Client: How does a small helical binder grip a sheet where exposed hydrophobic side chains lie among polar groups, bordered by loops carrying negative charge? That is the problem posed by this site on a T9SS type A sorting domain-containing protein.

The target sequence is: MIPKVVVRPNPFFTSITLDVTCAQGKHVIVRMFDEDDKIVKMFSWFLVKGINITNISEVEFLPTGVYSLDIVDLEGDVLYSTHISKG

The starting minibinder, 90 residues long, is: SYYEAKLRGAAKELAKALRKLAKFREKVYKKKGKKISKSQRKFIDSLNLLAKIVEEYPGEVQTNGLSKEAQAKIEAKAVEEEIEKLKKML

Co-folded model of the target and the binder:
Amino acid sequence: MIPKVVVRPNPFFTSITLDVTCAQGKHVIVRMFDEDDKIVKMFSWFLVKGINITNISEVEFLPTGVYSLDIVDLEGDVLYSTHISKG
Amino acid sequence: SYYEAKLRGAAKELAKALRKLAKFREKVYKKKGKKISKSQRKFIDSLNLLAKIVEEYPGEVQTNGLSKEAQAKIEAKAVEEEIEKLKKML
């Protein structure tokens, strides 16, 4: 499965919108890492067929810098990965 | 409250399933290769950390219009189904 993913805004300030469109229902884990590869946000998410939107909040006080965000399945396969900047 | 207790129960079930998945996933990784990759170790560690998060902070469970309790139960079932697949590989 290859989901369509939009992560906005970039740079982010107080929240991040994660907009995922997928063809099938799927259980995933969303992970966000700092520059030291330490997890700063993580949650599980059961995607439904079609459009799935959620917000990642309580990020205002994260240090300015570059973060990695990925989406993995329960097998550990990375379905999506990107870099986003905290402004 | 009764409602909060129900959510915590469902979250504990999910956390238990996630920890179990981490154990079985590690066993499968080791069976297929003698050395677990950095990516594989990172995923196993993610599962254990996620279990801790959902158990300590049940409000962090994401939902798509369902209650957090119902969502946690659905996720626990999906995790248990993955565990059953792994058991067949061992």
């Amino acid at each position: 499965m290859i989901p369509k993913v939009v992560v906005r805004p970039n740079p982010f300030f107080t929240s991040i919108t994660l907009d995922v469109t997928c063809a099938q229902g799927k259980h995933v884990i969303v992970r966000m890492f700092d520059e030291d590869d330490k997890i700063v946000k993580m949650f599980s998410w059961f995607l439904v067929k079609g459009i799935n939107i959620t917000n990642i909040s309580e990020v205002e006080f994260l240090p300015t810098g570059v973060y990695s965000l990925d989406i993995v399945d329960l097998e550990g396969d990375v379905l999506y990965s990107t870099h986003i900047s905290k402004g | 409250s009764y409602y909060e207790a129900k959510l915590r129960g469902a979250a504990k079930e999910l956390a238990k399933a996630l920890r179990k998945l981490a154990k079985f996933r590690e066993k499968v990784y080791k069976k297929k290769g003698k050395k677990i990759s950095k990516s594989q170790r990172k995923f196993i560690d993610s599962l254990n950390l996620l279990a801790k998060i959902v158990e300590e902070y049940p409000g962090e469970v994401q939902t798509n219009g369902l209650s957090k309790e119902a969502q946690a139960k659905i996720e626990a079932k999906a995790v248990e189904e993955e565990i059953e697949k792994l058991k067949k590989m061992l």

Consultant: In general, a binder has to cover greasy surface while leaving polar groups a partner or access to water. All structures and outcomes here are computed rather than measured, so real binding may differ.

Client: Binder N64, in a loop, hydrogen-bonds to target N52. Gain, loss or no change from N64I?

Consultant: A large predicted loss, so the starting design remains our reference, the best so far. Isoleucine finds no lasting contact, the binder shifts, and binder Q62 leaves target F43 and W45. The loop may need a polar side chain here to hold its place.

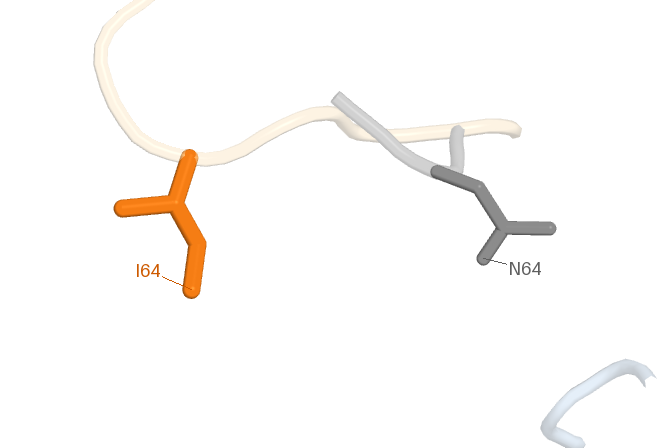
Binder mutation N64I, with the old binder laid onto the new pose, the old side chain gray and the new one orange; target residues, blue in close-ups, are too distant to draw here. Only one of the repeated predictions is pictured each time, with dashes for its possible hydrogen bonds; the text counts only contacts that most of the models share.

Client: Binder Y29, on helix 1, hydrogen-bonds to the backbone of target E75. Is Y29H affinity-enhancing, affinity-reducing or affinity-neutral?

Consultant: Affinity-neutral in the prediction, and the reference keeps tyrosine. Histidine makes no steady contact, but binder Q40 now bonds to the same stretch of backbone, which may compensate.

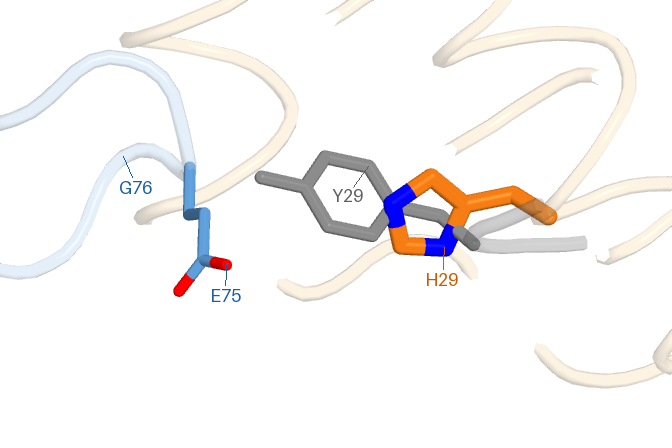
Binder mutation Y29H, with target E75 and G76.

Client: Binder F43, on helix 2, rests against target V72, L74, E75 and G76. Would F43L be worth keeping?

Consultant: No, predicted binding declines sharply. Of those partners, leucine reaches only G76, although binder S46 gains contact with target M42. Hydrophobicity alone seems insufficient: the broad ring probably spans this surface in a way leucine cannot.

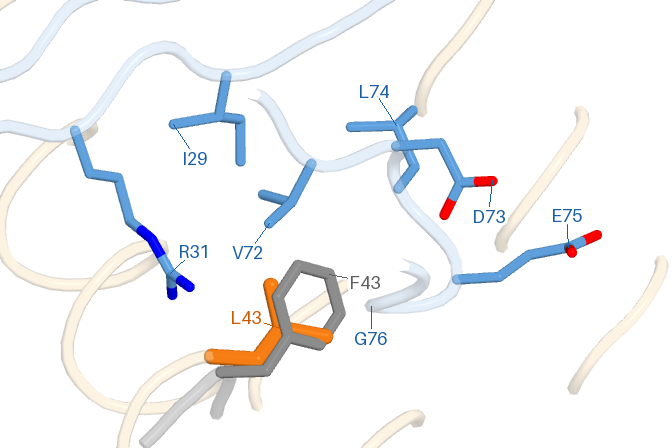
Binder mutation F43L, with target I29, R31 and V72 through G76.

Client: Binder E75, on helix 3, lies against target H27 and S44 and hydrogen-bonds to that serine. Does E75Q compromise recognition?

Consultant: Yes, modelled recognition is badly compromised. Glutamine holds no steady contact, binder A78 loses target H27, and binder E82 moves from target L74 to H27. Helix 3 appears to resettle, though the contacts don't explain why so modest a mutation costs so much.

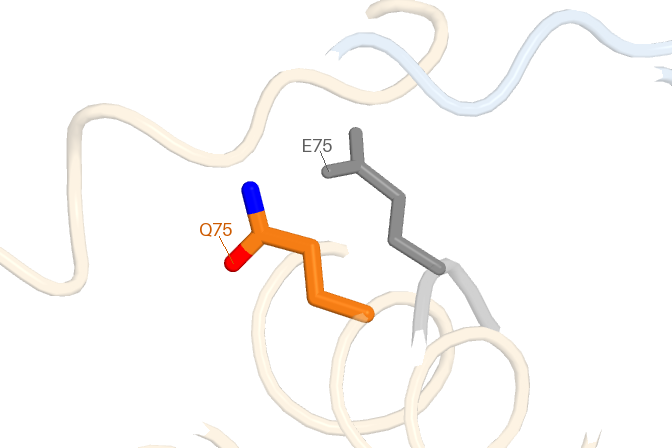
Binder mutation E75Q, with the old binder laid onto the new pose and no target residue near enough to draw.

Client: Binder L50, on helix 2, nestles among target I29, M42 and F43. Gain, loss or no change from L50Q?

Consultant: A predicted loss. Glutamine keeps target F43 and hydrogen-bonds to target S44, but gives up I29 and M42. The new bond apparently doesn't repay the lost hydrophobic packing.

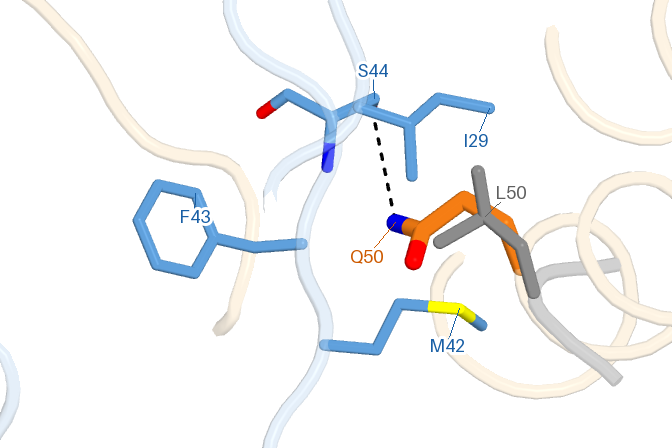
Binder mutation L50Q, with target I29, M42, F43 and S44.

Client: How would you categorise F43S, which replaces the binder ring lying across target V72, L74, E75 and G76?

Consultant: Strongly affinity-reducing, by prediction. The variant cannot be placed on the target with confidence, so its contacts are unknown. A small polar serine presumably leaves bare the surface that the ring covers.

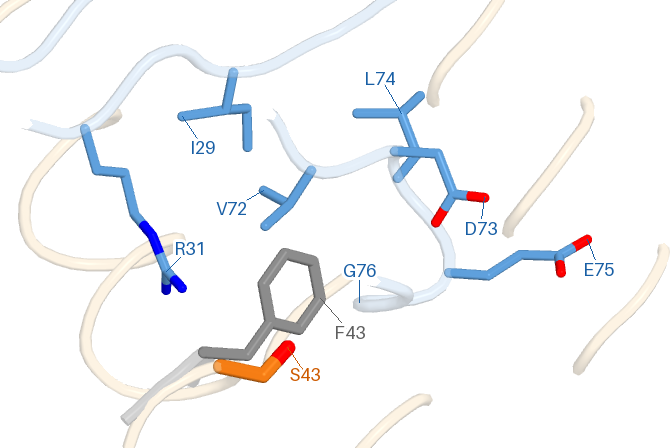
Binder mutation F43S, with target I29, R31 and V72 through G76.

Client: E75L puts leucine in place of the binder glutamate that touches target H27 and bonds to S44. If adopted, would it be worth keeping?

Consultant: Yes, predicted binding improves, and this variant becomes the reference. Leucine sits against target H27 and L74. Binder K38 gains a salt bridge to target D37, and binder Q62 a backbone-to-backbone hydrogen bond with target S44, while helix 1 loses contacts with target L74 and E75. Given the glutamine result, removing charge isn't enough; this spot may be ill suited to long polar side chains.

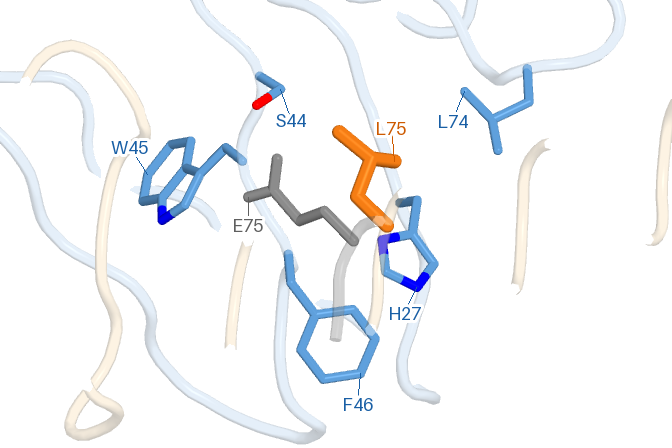
Binder mutation E75L, with target H27, S44, W45, F46 and L74.

Client: Binder E82, on helix 3, sits near another negative charge, target E75. Does E82R compromise recognition?

Consultant: Yes, severely in the prediction, and no reliable binding arrangement emerges. Reversing the charge looks attractive on paper, and the contacts don't explain the result. The glutamate might instead help to stabilise or orient its own helix.

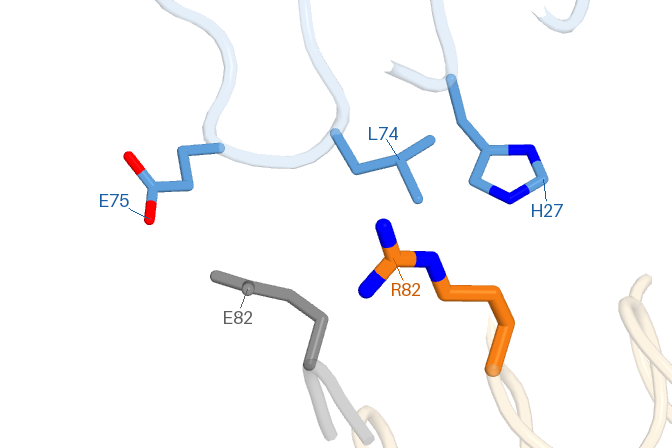
Binder mutation E82R, laid onto the earlier design's pose, with target H27, L74 and E75.

Client: Binder K42, on helix 2, leans on target F33 and forms a salt bridge with target D37. Gain, loss or no change from K42D?

Consultant: A computed loss. Aspartate gives up those partners and only grazes target R31, and a new bridge from binder K85 to target E75 doesn't rescue the variant. Aspartate is probably too short to cover the ring, and its charge should repel target D37.

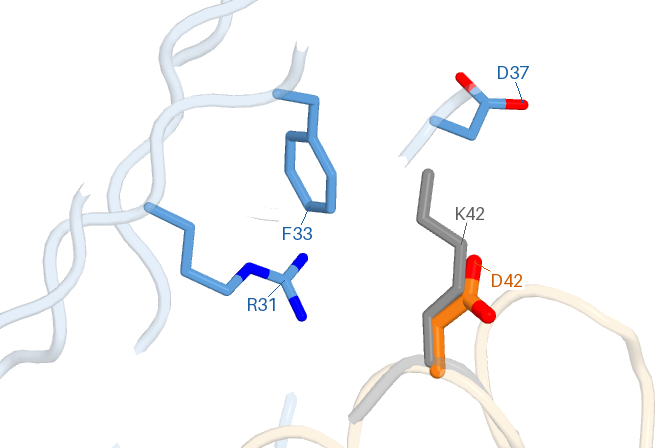
Binder mutation K42D, with target R31, F33 and D37.

Client: Binder L75 now contacts target H27 and L74. Is L75T affinity-enhancing, affinity-reducing or affinity-neutral?

Consultant: It is expected to be affinity-neutral, so leucine stays. Threonine merely brushes target H27 and S44. The binder's K38 bridge and Q62 backbone bond disappear, while its R25 regains a bond to the backbone of target L74. This suggests that leucine's particular packing is dispensable.

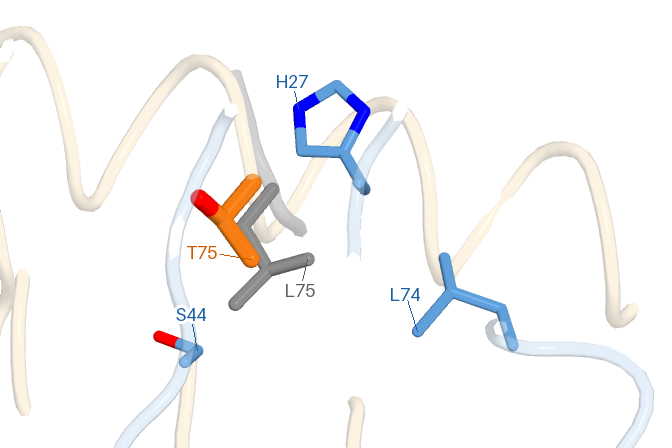
Binder mutation L75T, with target H27, S44 and L74.

Client: L50E puts an acid where the binder's leucine meets target I29, M42 and F43. Would that be worth adopting?

Consultant: No, modelled binding falls steeply. Glutamate still touches target M42 and F43 and hydrogen-bonds to both the side chain and backbone of target S44, but loses I29. Stripping water from a charge beside a hydrophobic patch likely costs more than those bonds return.

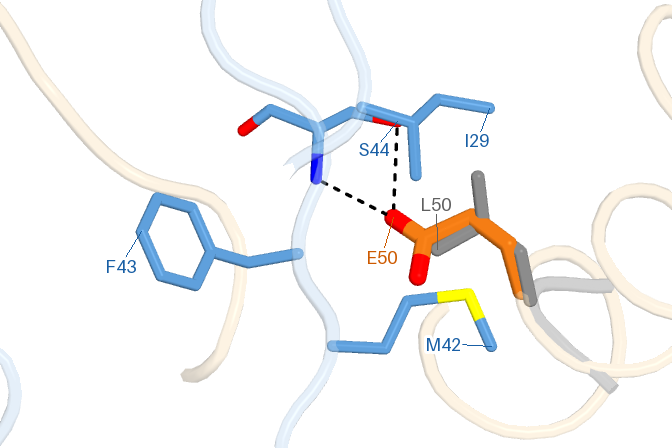
Binder mutation L50E, with target I29, M42, F43 and S44.

Client: K42R changes the binder lysine that lies on target F33 and pairs with target D37. Does recognition suffer?

Consultant: No, predicted recognition is essentially unaffected, and the reference keeps lysine. Arginine preserves both the packing and the salt bridge. A long side chain with a positive tip seems to be what matters.

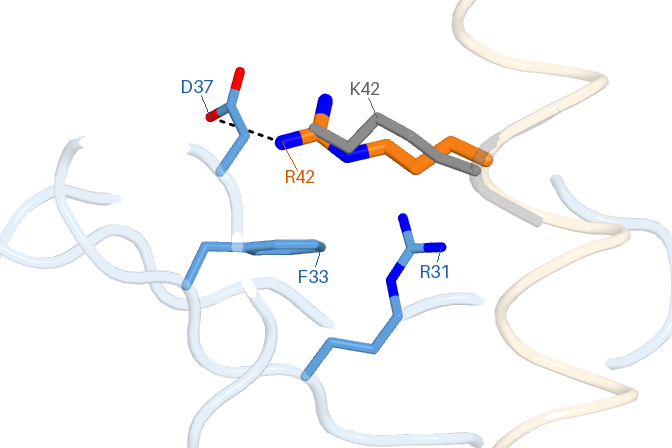
Binder mutation K42R, with target R31, F33 and D37.

Client: E82A removes the binder's negative charge near target E75 without adding a positive one. Gain, loss or no change?

Consultant: A large loss in predicted binding. Alanine has no persistent partner, and the interface rearranges: binder L14 meets target H27 as binder L75 leaves it, and binder I53 loses target M42. Together with E82R, this suggests that glutamate helps position the binder, although its direct contacts don't show how.

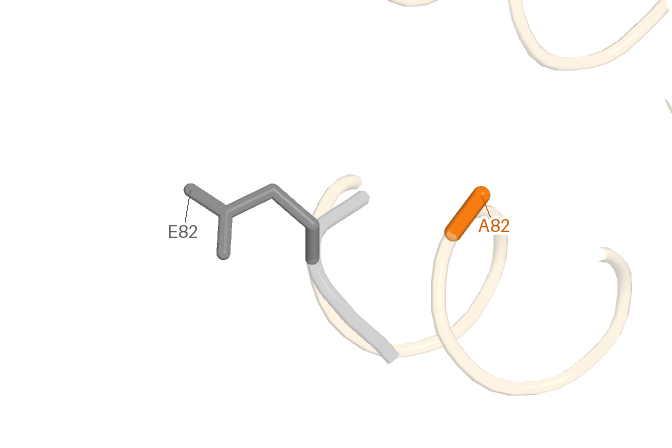
Binder mutation E82A, with the old binder laid onto the new pose and no target residue near enough to draw.

Client: In the current reference, binder N64 rests against target V48. How would you categorise N64S?

Consultant: Affinity-reducing, as modelled. Serine makes no stable contact, and binder Q62 loses target W45. Though polar, serine may be too short to hold the loop against the target.

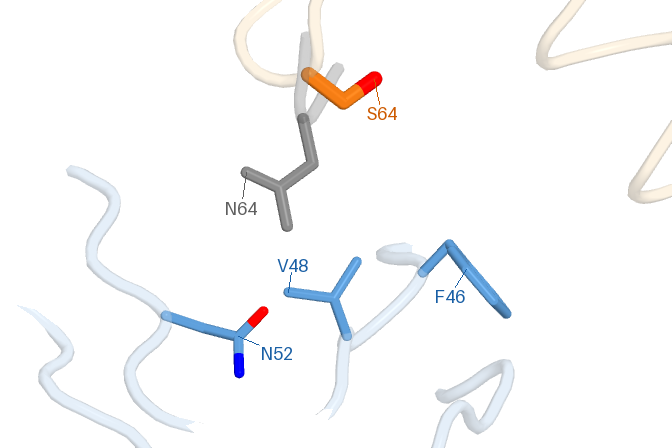
Binder mutation N64S, with target F46, V48 and N52.

Client: L50H offers target I29, M42 and F43 a ring in place of the binder leucine they touch. Is it worth keeping?

Consultant: No, binding is predicted to decline greatly. Histidine contacts target M42 and F43 and hydrogen-bonds to target S44, but misses I29, just as glutamine and glutamate do. The pattern points to a need for nonpolar packing here.

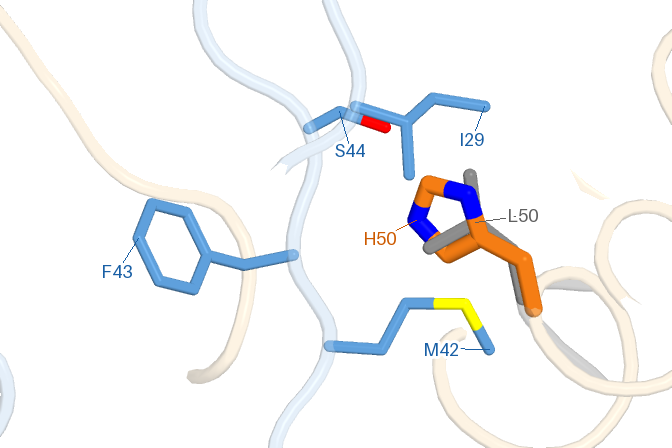
Binder mutation L50H, with target I29, M42, F43 and S44.

Client: Does N64I compromise recognition in the reference carrying E75L, where the binder's asparagine touches target V48?

Consultant: Yes, computed recognition is badly compromised in this background too. Even with a valine nearby, isoleucine finds no steady partner. Binder Q62 loses target W45, and binder L50 loses target F43. Asparagine may support a loop shape that a branched hydrophobic residue disfavors.

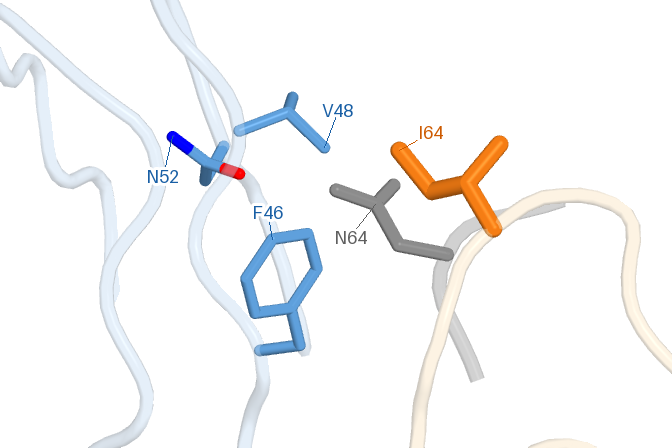
Binder mutation N64I, with target F46, V48 and N52.

Client: Binder A78, on helix 3, touches target H27. Gain, loss or no change from A78S?

Consultant: A predicted gain, and the mutation joins E75L in the reference. Serine stays against target H27, hydrogen-bonds to it and also reaches target F46. Binder L21, R25 and Y29 recover their contacts with target L74 and E75, while the binder loses its K38 bridge, its Q62 backbone bond and the contact of its L75 with target L74. The small hydroxyl probably helps by adding a bond without giving up the position's packing.

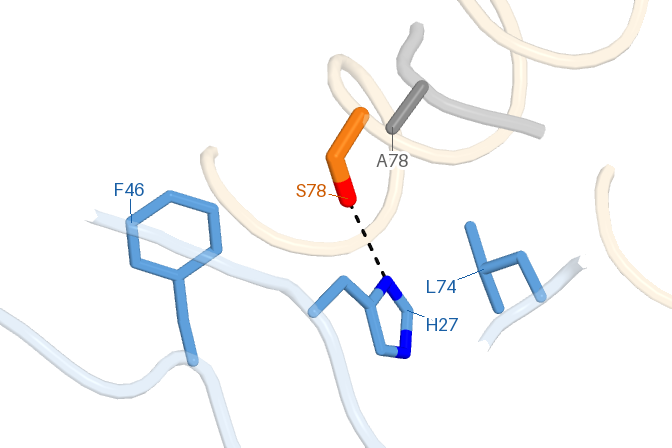
Binder mutation A78S, with target H27, F46 and L74.

Client: Binder F43 still covers target V72, L74, E75 and G76. Is F43M affinity-enhancing, affinity-reducing or affinity-neutral?

Consultant: Strongly affinity-reducing in the prediction. Methionine retains only target L74 and G76. Binder Y29 also loses its bond to the target backbone, and binder S78 leaves target F46. A flexible chain seems a poor substitute for a flat, rigid ring.

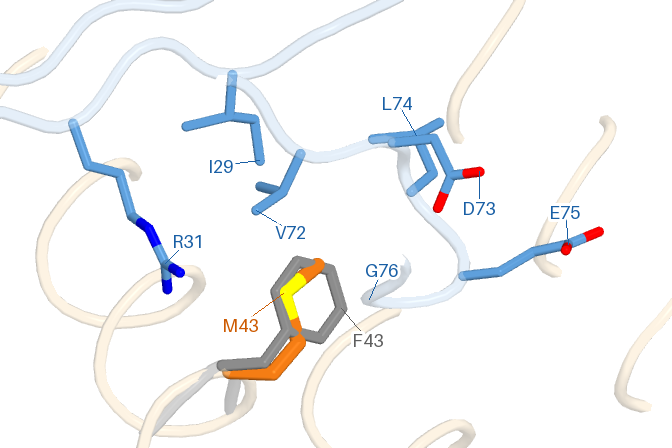
Binder mutation F43M, with target I29, R31 and V72 through G76.

Client: Which design comes out best overall?

Consultant: The one carrying E75L and A78S. It is predicted to bind better than the start, and its interface is modelled with confidence.

Its sequence is: SYYEAKLRGAAKELAKALRKLAKFREKVYKKKGKKISKSQRKFIDSLNLLAKIVEEYPGEVQTNGLSKEAQAKILAKSVEEEIEKLKKML

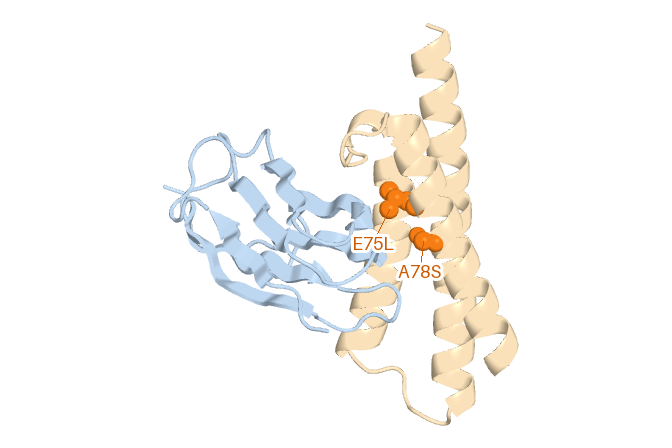
The whole final complex, with the target pale blue, the binder pale orange and the side chains changed by E75L and A78S as orange spheres.

Client: So what does this target want from a binder?

Consultant: On binder helix 2, the predictions favor phenylalanine at 43 across target V72 and the adjoining loop, leucine at 50 against target I29, M42 and F43, and lysine or arginine at 42 beside target F33 and D37. In the binder's loop they favor asparagine at 64, which in the final design bonds to the backbone of target F46.

On helix 3, they favor leucine or threonine at 75, where leucine ends up against target H27, S44, W45 and F46. They also favor serine at 78 to bond with target H27, and glutamate at 82 despite the nearby like charge. Binder position 29 accepts either tyrosine or histidine.

As for what to avoid in the binder, the predictions argue against losing the ring at 43, putting an acid at 42 or glutamine at 75, replacing N64 with serine or isoleucine, and swapping E82 for alanine or arginine. They also disfavor trading the hydrophobic packing at 50 for hydrogen bonds to target S44.